Scientist: The target is the bacterial hydrogenase maturation factor HypA: MHELPVTRSILGIVLKHAESNGVERVHTIDLSIGALSDLESEWLQDYFDHLSRGTVAEGAKLRVQRSSLKFRCEACAQEFTAAREELAGALCPGCGSRDAAVVGGTGYRVESMEAE

The starting design is a 93-residue minibinder: NQQQLEDKLDDLWFEQMAQDFEEELKDLMTKKQRRKLKRIKRKYQRRKKKLRKLRRQPGLSEEKRKRLRAKMKAAKKWLYKQYFKLFKEVHDQ

Structure prediction before any mutation:
Amino acid sequence: MHELPVTRSILGIVLKHAESNGVERVHTIDLSIGALSDLESEWLQDYFDHLSRGTVAEGAKLRVQRSSLKFRCEACAQEFTAAREELAGALCPGCGSRDAAVVGGTGYRVESMEAE
Amino acid sequence: NQQQLEDKLDDLWFEQMAQDFEEELKDLMTKKQRRKLKRIKRKYQRRKKKLRKLRRQPGLSEEKRKRLRAKMKAAKKWLYKQYFKLFKEVHDQ
């Protein structure tokens, strides 16, 4: 991957938005992140707290929601999605195969923020 | 098995976060810090490999499976603490 680390990228997006909108303080950042466990969410908050020191986003709380995962069927190459909670039951809609590789939904999106 | 698939996803996300931290620190670490990181990673990989080998044994009780999952979670927490400590050293010095 040639992108910035997730935490630094999130901060960059937030600060760019804050600058563009004249925001003085960011309180909450709503994120959608695929397949992230509660343990990794805690680590994300820790790293964000460190990186955001001295910025308008210092102390902002990350509220993380999980998103669906994207798969590519290894039998027929069709792409499809499944929720994290439904992985065991997920079949390729084109051919019914259970053989699939994760190809997406492991990324992140800044959905919104609460600021003043 | 739903739990097994979720465990694989958690492993994938954890490894991605570890790679992201390494990439962020790559050009900022001293030689001493790079040797420390390499030692930390090797220790984690050996622990992970051992736990995965135990998890593949047939006939595991549900209590043993739960205990092995807890040990794997503890190993990940240990690695996170080591990475975060190194991350702070690099950015605070």

Where do they meet?

Colleague: Binder helix 1 runs from the target's R84 to A88 stretch, past A35 and W43, to P5 and R8. Binder helix 3 lies against the target helix bearing W43, D46, Y47 and H50. All structures and outcomes here are computed, and none is measured. Each step mutates the best design so far, the incumbent.

Scientist: Does L9P in the binder weaken or strengthen the association?

Colleague: It is predicted to weaken it. Binder L9, in helix 1, rests against target A35, L69 and L87, and the variant has no reliable placement. Proline probably both disturbs the helix and gives up hydrophobic packing.

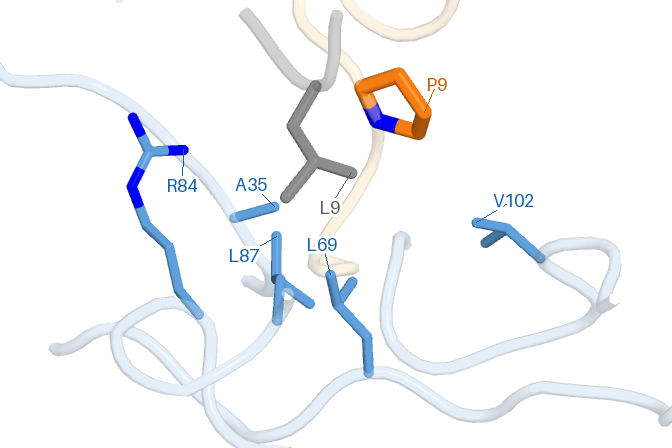
L9P laid onto the earlier pose near target A35, L69 and L87, with the old side chain gray, the new one orange and target residues blue. Dashes in these pictures mark polar contacts in a single prediction; only those that persist from model to model count as bonds in the text.

Scientist: Should Y80M be considered a gain-of-binding variant?

Colleague: No, it loses predicted binding. Binder Y80, in helix 3, lies against target W43 and hydrogen-bonds to D46. Methionine has neither a ring nor a hydroxyl, which may be why no convincing complex emerges.

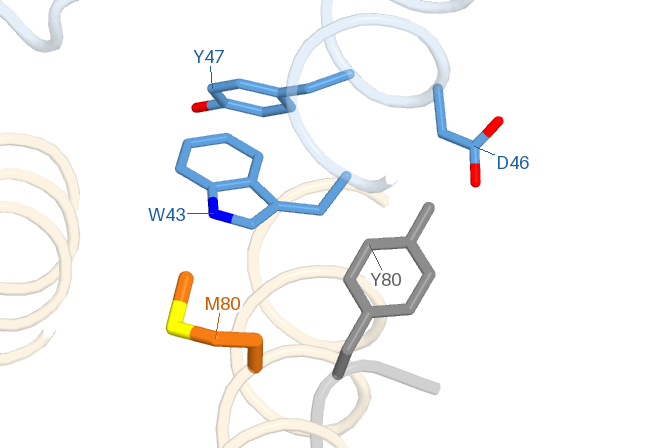
Y80M beside target W43, D46 and Y47.

Scientist: Tell me whether F14W with F21R improves affinity.

Colleague: No, predicted affinity drops. In helix 1, binder F14 touches target W43 and binder F21 touches target Y47, while the variant's position is uncertain. Extra bulk or a charge among these aromatics could be responsible, but the mutations come together.

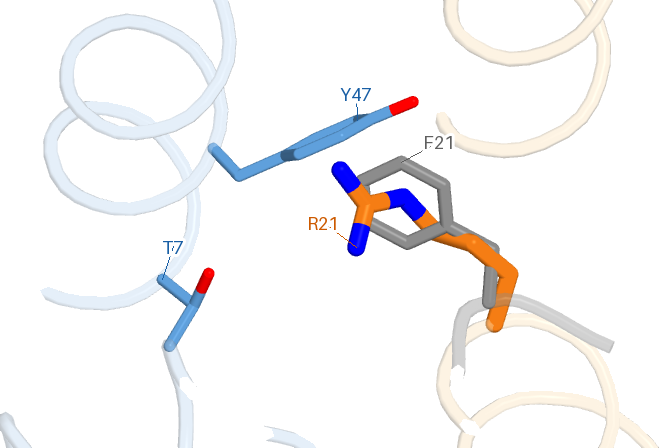
F21R laid onto the earlier pose near target T7 and Y47.

Scientist: True or false: F21W binds less tightly than the incumbent.

Colleague: True, as modelled. The variant cannot be placed with confidence, although it stays aromatic. I infer that the space beside target Y47 suits phenylalanine better than the larger indole.

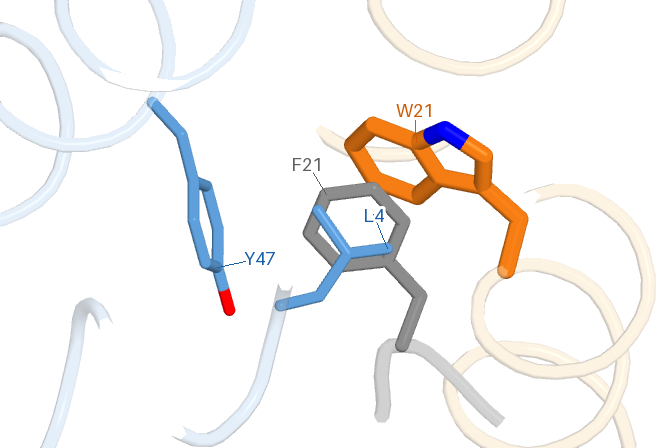
F21W beside target L4 and Y47.

Scientist: What's the likely effect of Y80H?

Colleague: A large predicted gain, making this the incumbent. Binder H80 keeps the contact with target W43 and the hydrogen bond to D46, though it no longer packs against D46. The pose shifts: binder E6 forms a salt bridge with target R84, binder L9 leaves target L69 and L87, and binder D10 nears the like-charged target D38. A smaller ring that still hydrogen-bonds may let the whole binder settle better.

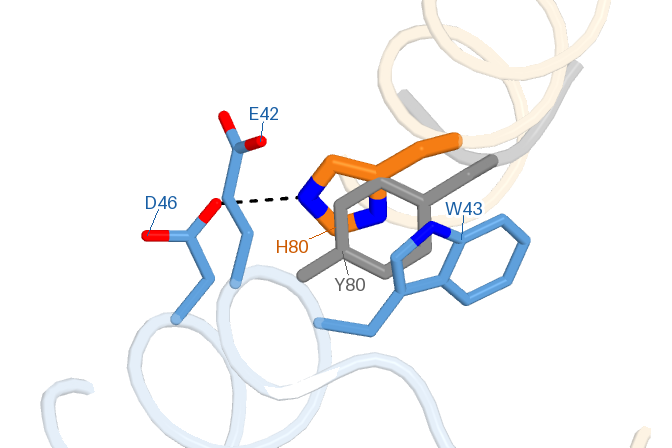
Y80H near target E42, W43 and D46, with the old binder laid onto the new pose.

Scientist: Explain briefly how F84M changes binding.

Colleague: It erodes modelled binding. Binder F84, in helix 3, covers target D46, Y47 and H50, whereas methionine misses H50. New contacts elsewhere, including binder W13 with target E3 and E40, do not compensate. A flat ring seems to span this patch better than a flexible chain.

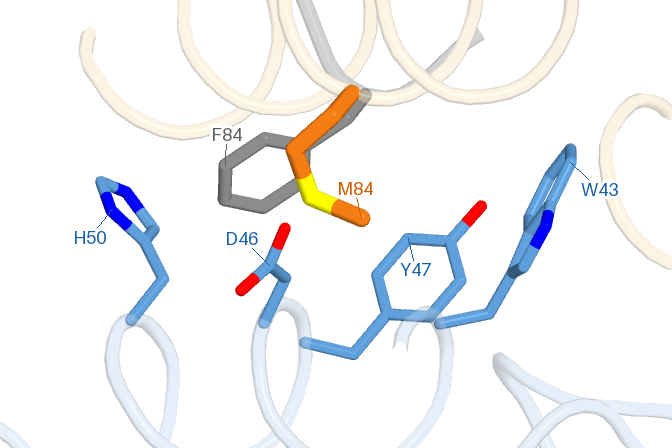
F84M beside target W43, D46, Y47 and H50.

Scientist: Does D92N weaken or strengthen the association?

Colleague: It weakens it in the prediction. In the incumbent, binder D92 at the end of helix 3 hydrogen-bonds to target H50, which asparagine only grazes. Their shapes are similar, so the charged carboxylate is probably the better partner.

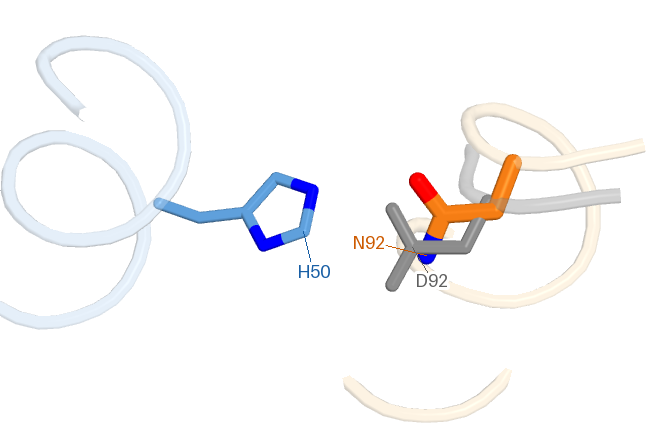
D92N beside target H50.

Scientist: Does L79W count as a gain of binding?

Colleague: No, it is a computed loss. Binder L79, in helix 3, has no lasting target contact, while tryptophan reaches target W43. Farther away, binder K8 gains a salt bridge to target E74, but binder Q2 loses its hold on the target's R84 backbone and E85. The added bulk may cost more elsewhere than it earns locally.

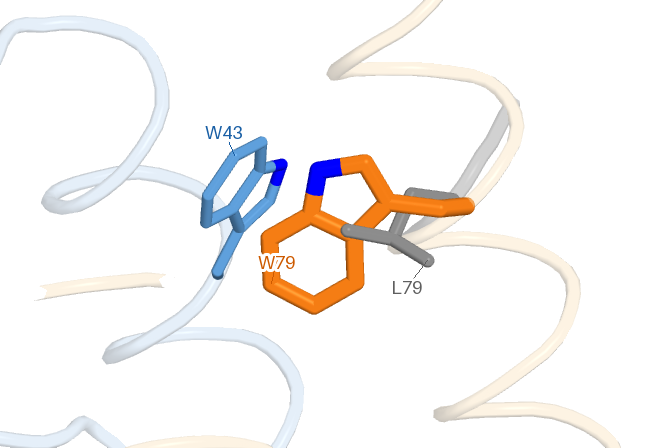
L79W near target W43, with the old binder laid onto the new pose.

Scientist: Does F84A improve affinity?

Colleague: No, predicted affinity drops sharply, and no dependable pose remains. Alanine's methyl group cannot cover target D46, Y47 and H50 as the ring does. Alongside methionine's milder loss, this suggests that broad coverage matters here.

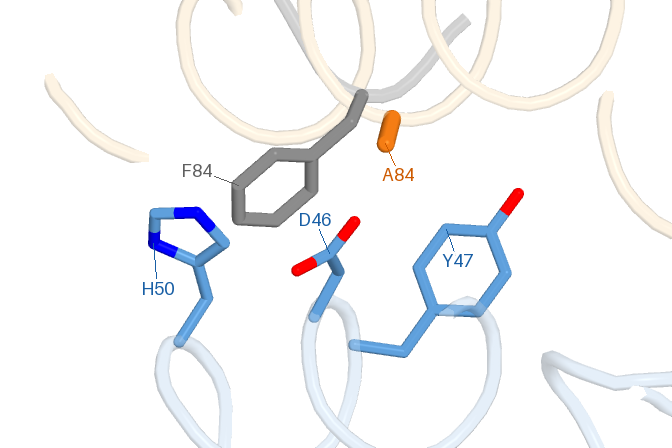
F84A beside target D46, Y47 and H50.

Scientist: True or false: Q3E binds less tightly than the incumbent.

Colleague: False; it is predicted to bind more tightly and is kept. Neither side chain at this spot early in helix 1 touches the target consistently. Binder L9 gains target L36, while binder Q16 and F21 lose target H2 and L4, respectively. These contacts don't explain the gain.

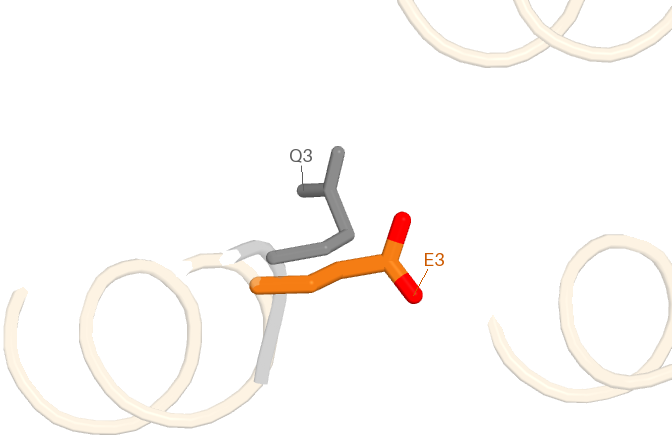
Q3E, with no target residue close enough to draw.

Scientist: What's the likely effect of E24F with H80K?

Colleague: A predicted loss. In helix 1, binder F24 still touches target L4 and R8 but forfeits glutamate's salt bridge to R8. Binder K80 keeps target W43, trading D46 and Y47 for salt bridges to target E3 and E40 and a hydrogen bond to the D38 backbone. The new pairings apparently cannot replace the old, though this step isolates neither mutation.

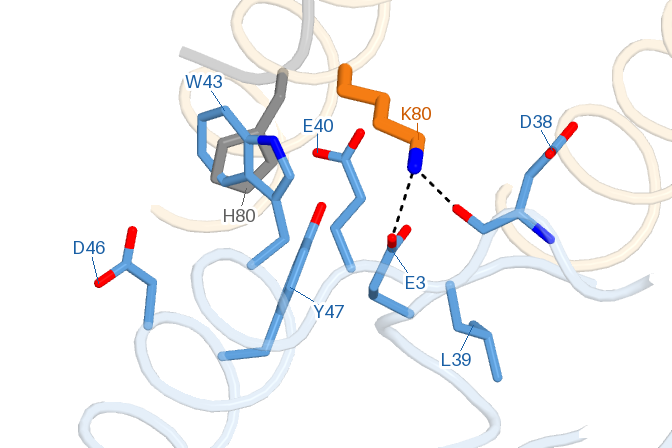
H80K among target E3, D38, E40, W43, D46 and Y47.

Scientist: How does Q4E with M17A change binding?

Colleague: It boosts computed binding, and both helix 1 mutations carry forward. Binder position 4 has no stable target contact either way, and A17 touches target H2 as methionine does. Binder W13 now meets H2 too, and binder D20 hydrogen-bonds to its backbone. Alanine may make room for the target's N-terminus, but the credit belongs to the pair.

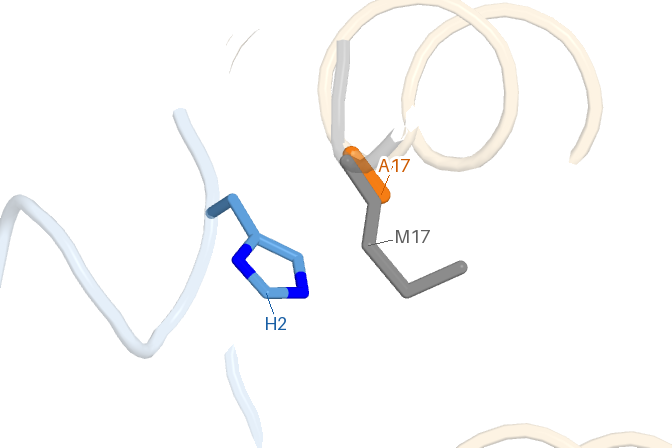
M17A beside target H2.

Scientist: Does Q16E with D20Y weaken or strengthen the association?

Colleague: Neither; predicted binding is about the same, so the incumbent stays. In helix 1, binder Q16 only brushes target M1 and H2, whereas E16 hydrogen-bonds to their backbone. Binder Y20 gives up aspartate's bond to target H2 and lies against L4, P5 and R8. The pose shifts, and gains and losses seem to cancel.

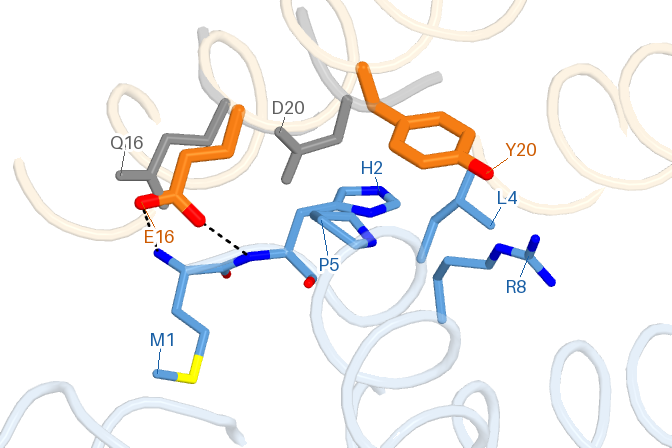
Q16E and D20Y near target M1, H2, L4, P5 and R8, with the old binder laid onto the new pose.

Scientist: Is Q16E alone a gain-of-binding variant?

Colleague: No, it is expected to lose binding. Binder E16 turns a glancing contact into a hydrogen bond with target H2, but binder Q2, L9 and W13 lose interactions with target A88, L36 and W43, respectively. This suggests that D20Y offsets a cost of Q16E in the previous step.

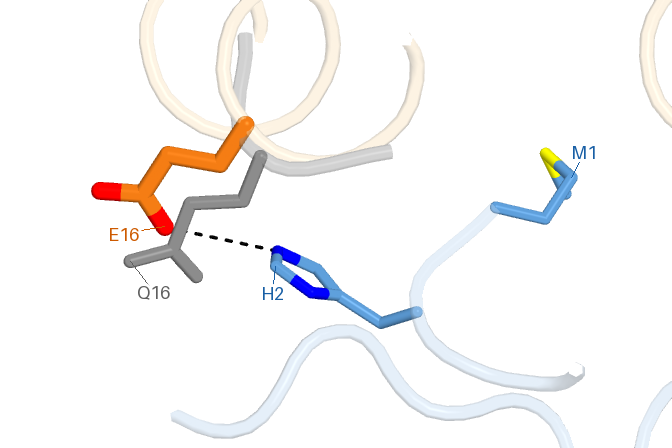
Q16E beside target M1 and H2.

Scientist: Tell me whether H80L improves affinity.

Colleague: No, modelled affinity falls steeply. Binder H80 touches target W43 and Y47 and hydrogen-bonds to D46. Leucine cannot make that bond and meets target L39 and W43 in a different pose. As with methionine, hydrophobic contact alone appears insufficient.

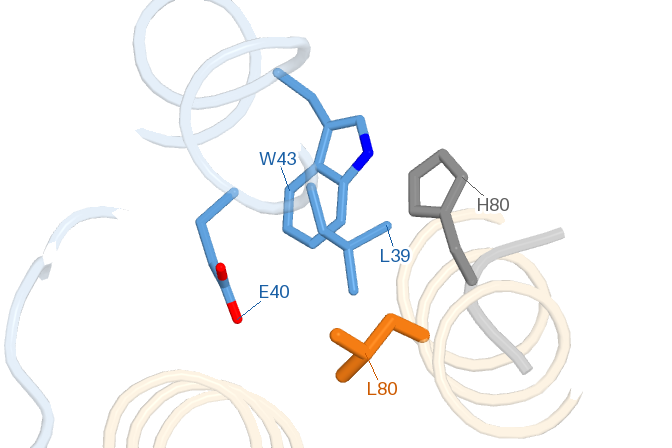
H80L near target L39, E40 and W43, with the old binder laid onto the new pose.

Scientist: True or false: Y83W binds less tightly than the incumbent.

Colleague: False; predicted binding is tighter, and it becomes the incumbent. Both side chains reach target H2 from helix 3, and binder W13 now loses its contact with H2. The broader indole may cover that histidine better, though the contacts alone don't show why it wins.

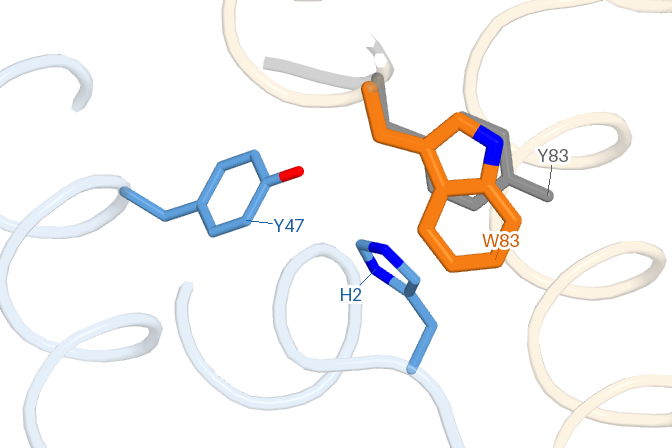
Y83W beside target H2 and Y47.

Scientist: What's the likely effect of F87K?

Colleague: A large predicted loss. Binder F87, in helix 3, nestles among target L4, Y47, H50 and L51, and the lysine variant finds no trustworthy placement. Replacing the ring with a charge in this largely hydrophobic patch is probably costly.

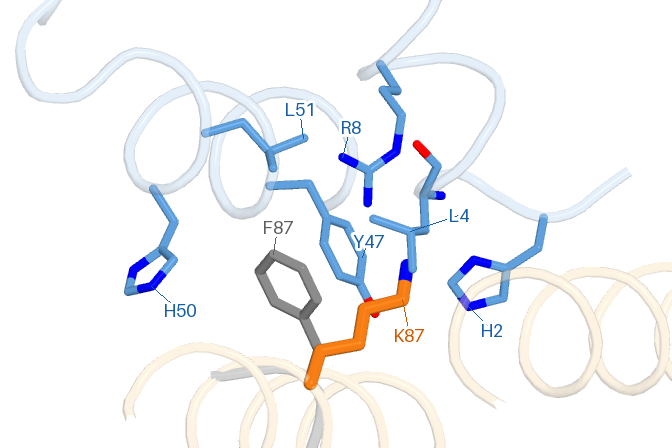
F87K laid onto the earlier pose near target L4, Y47, H50 and L51.

Scientist: Which design comes out best overall?

Colleague: The one carrying Q3E, Q4E, M17A, Y80H and Y83W: NQEELEDKLDDLWFEQAAQDFEEELKDLMTKKQRRKLKRIKRKYQRRKKKLRKLRRQPGLSEEKRKRLRAKMKAAKKWLHKQWFKLFKEVHDQ

It is predicted to bind far better than the start, with a confidently modelled interface.

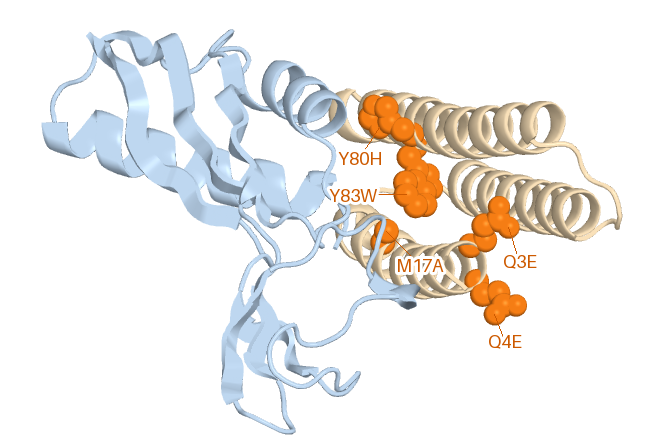
The final complex, with the target pale blue, the binder pale orange and side chains that differ from the start as orange spheres.

Scientist: What does this target want from a binder?

Colleague: The predictions favor an aromatic face on helix 3. Binder position 80 does best with a compact, hydrogen-bonding ring, histidine, against target W43, D46 and Y47. Phenylalanines at binder 84 and 87 cover the patch around target Y47, tryptophan at 83 meets target H2, and aspartate at 92 bonds to target H50.

On helix 1, they favor phenylalanine at 21, beside target H2 and L4. Binder E24 and E6 pair with target R8 and R84, respectively, and binder Q2 and D20 bond to target backbone, though none of these is tested alone. Glutamate at binder 3 helps for unclear reasons, and E4 and A17 are supported only together.

They argue against proline at binder 9, glutamate alone at 16, tryptophan at 21 or 79, and losing the rings at 80, 84 or 87. An added contact can accompany weaker predicted binding, so judge each mutation by what happens across the whole interface.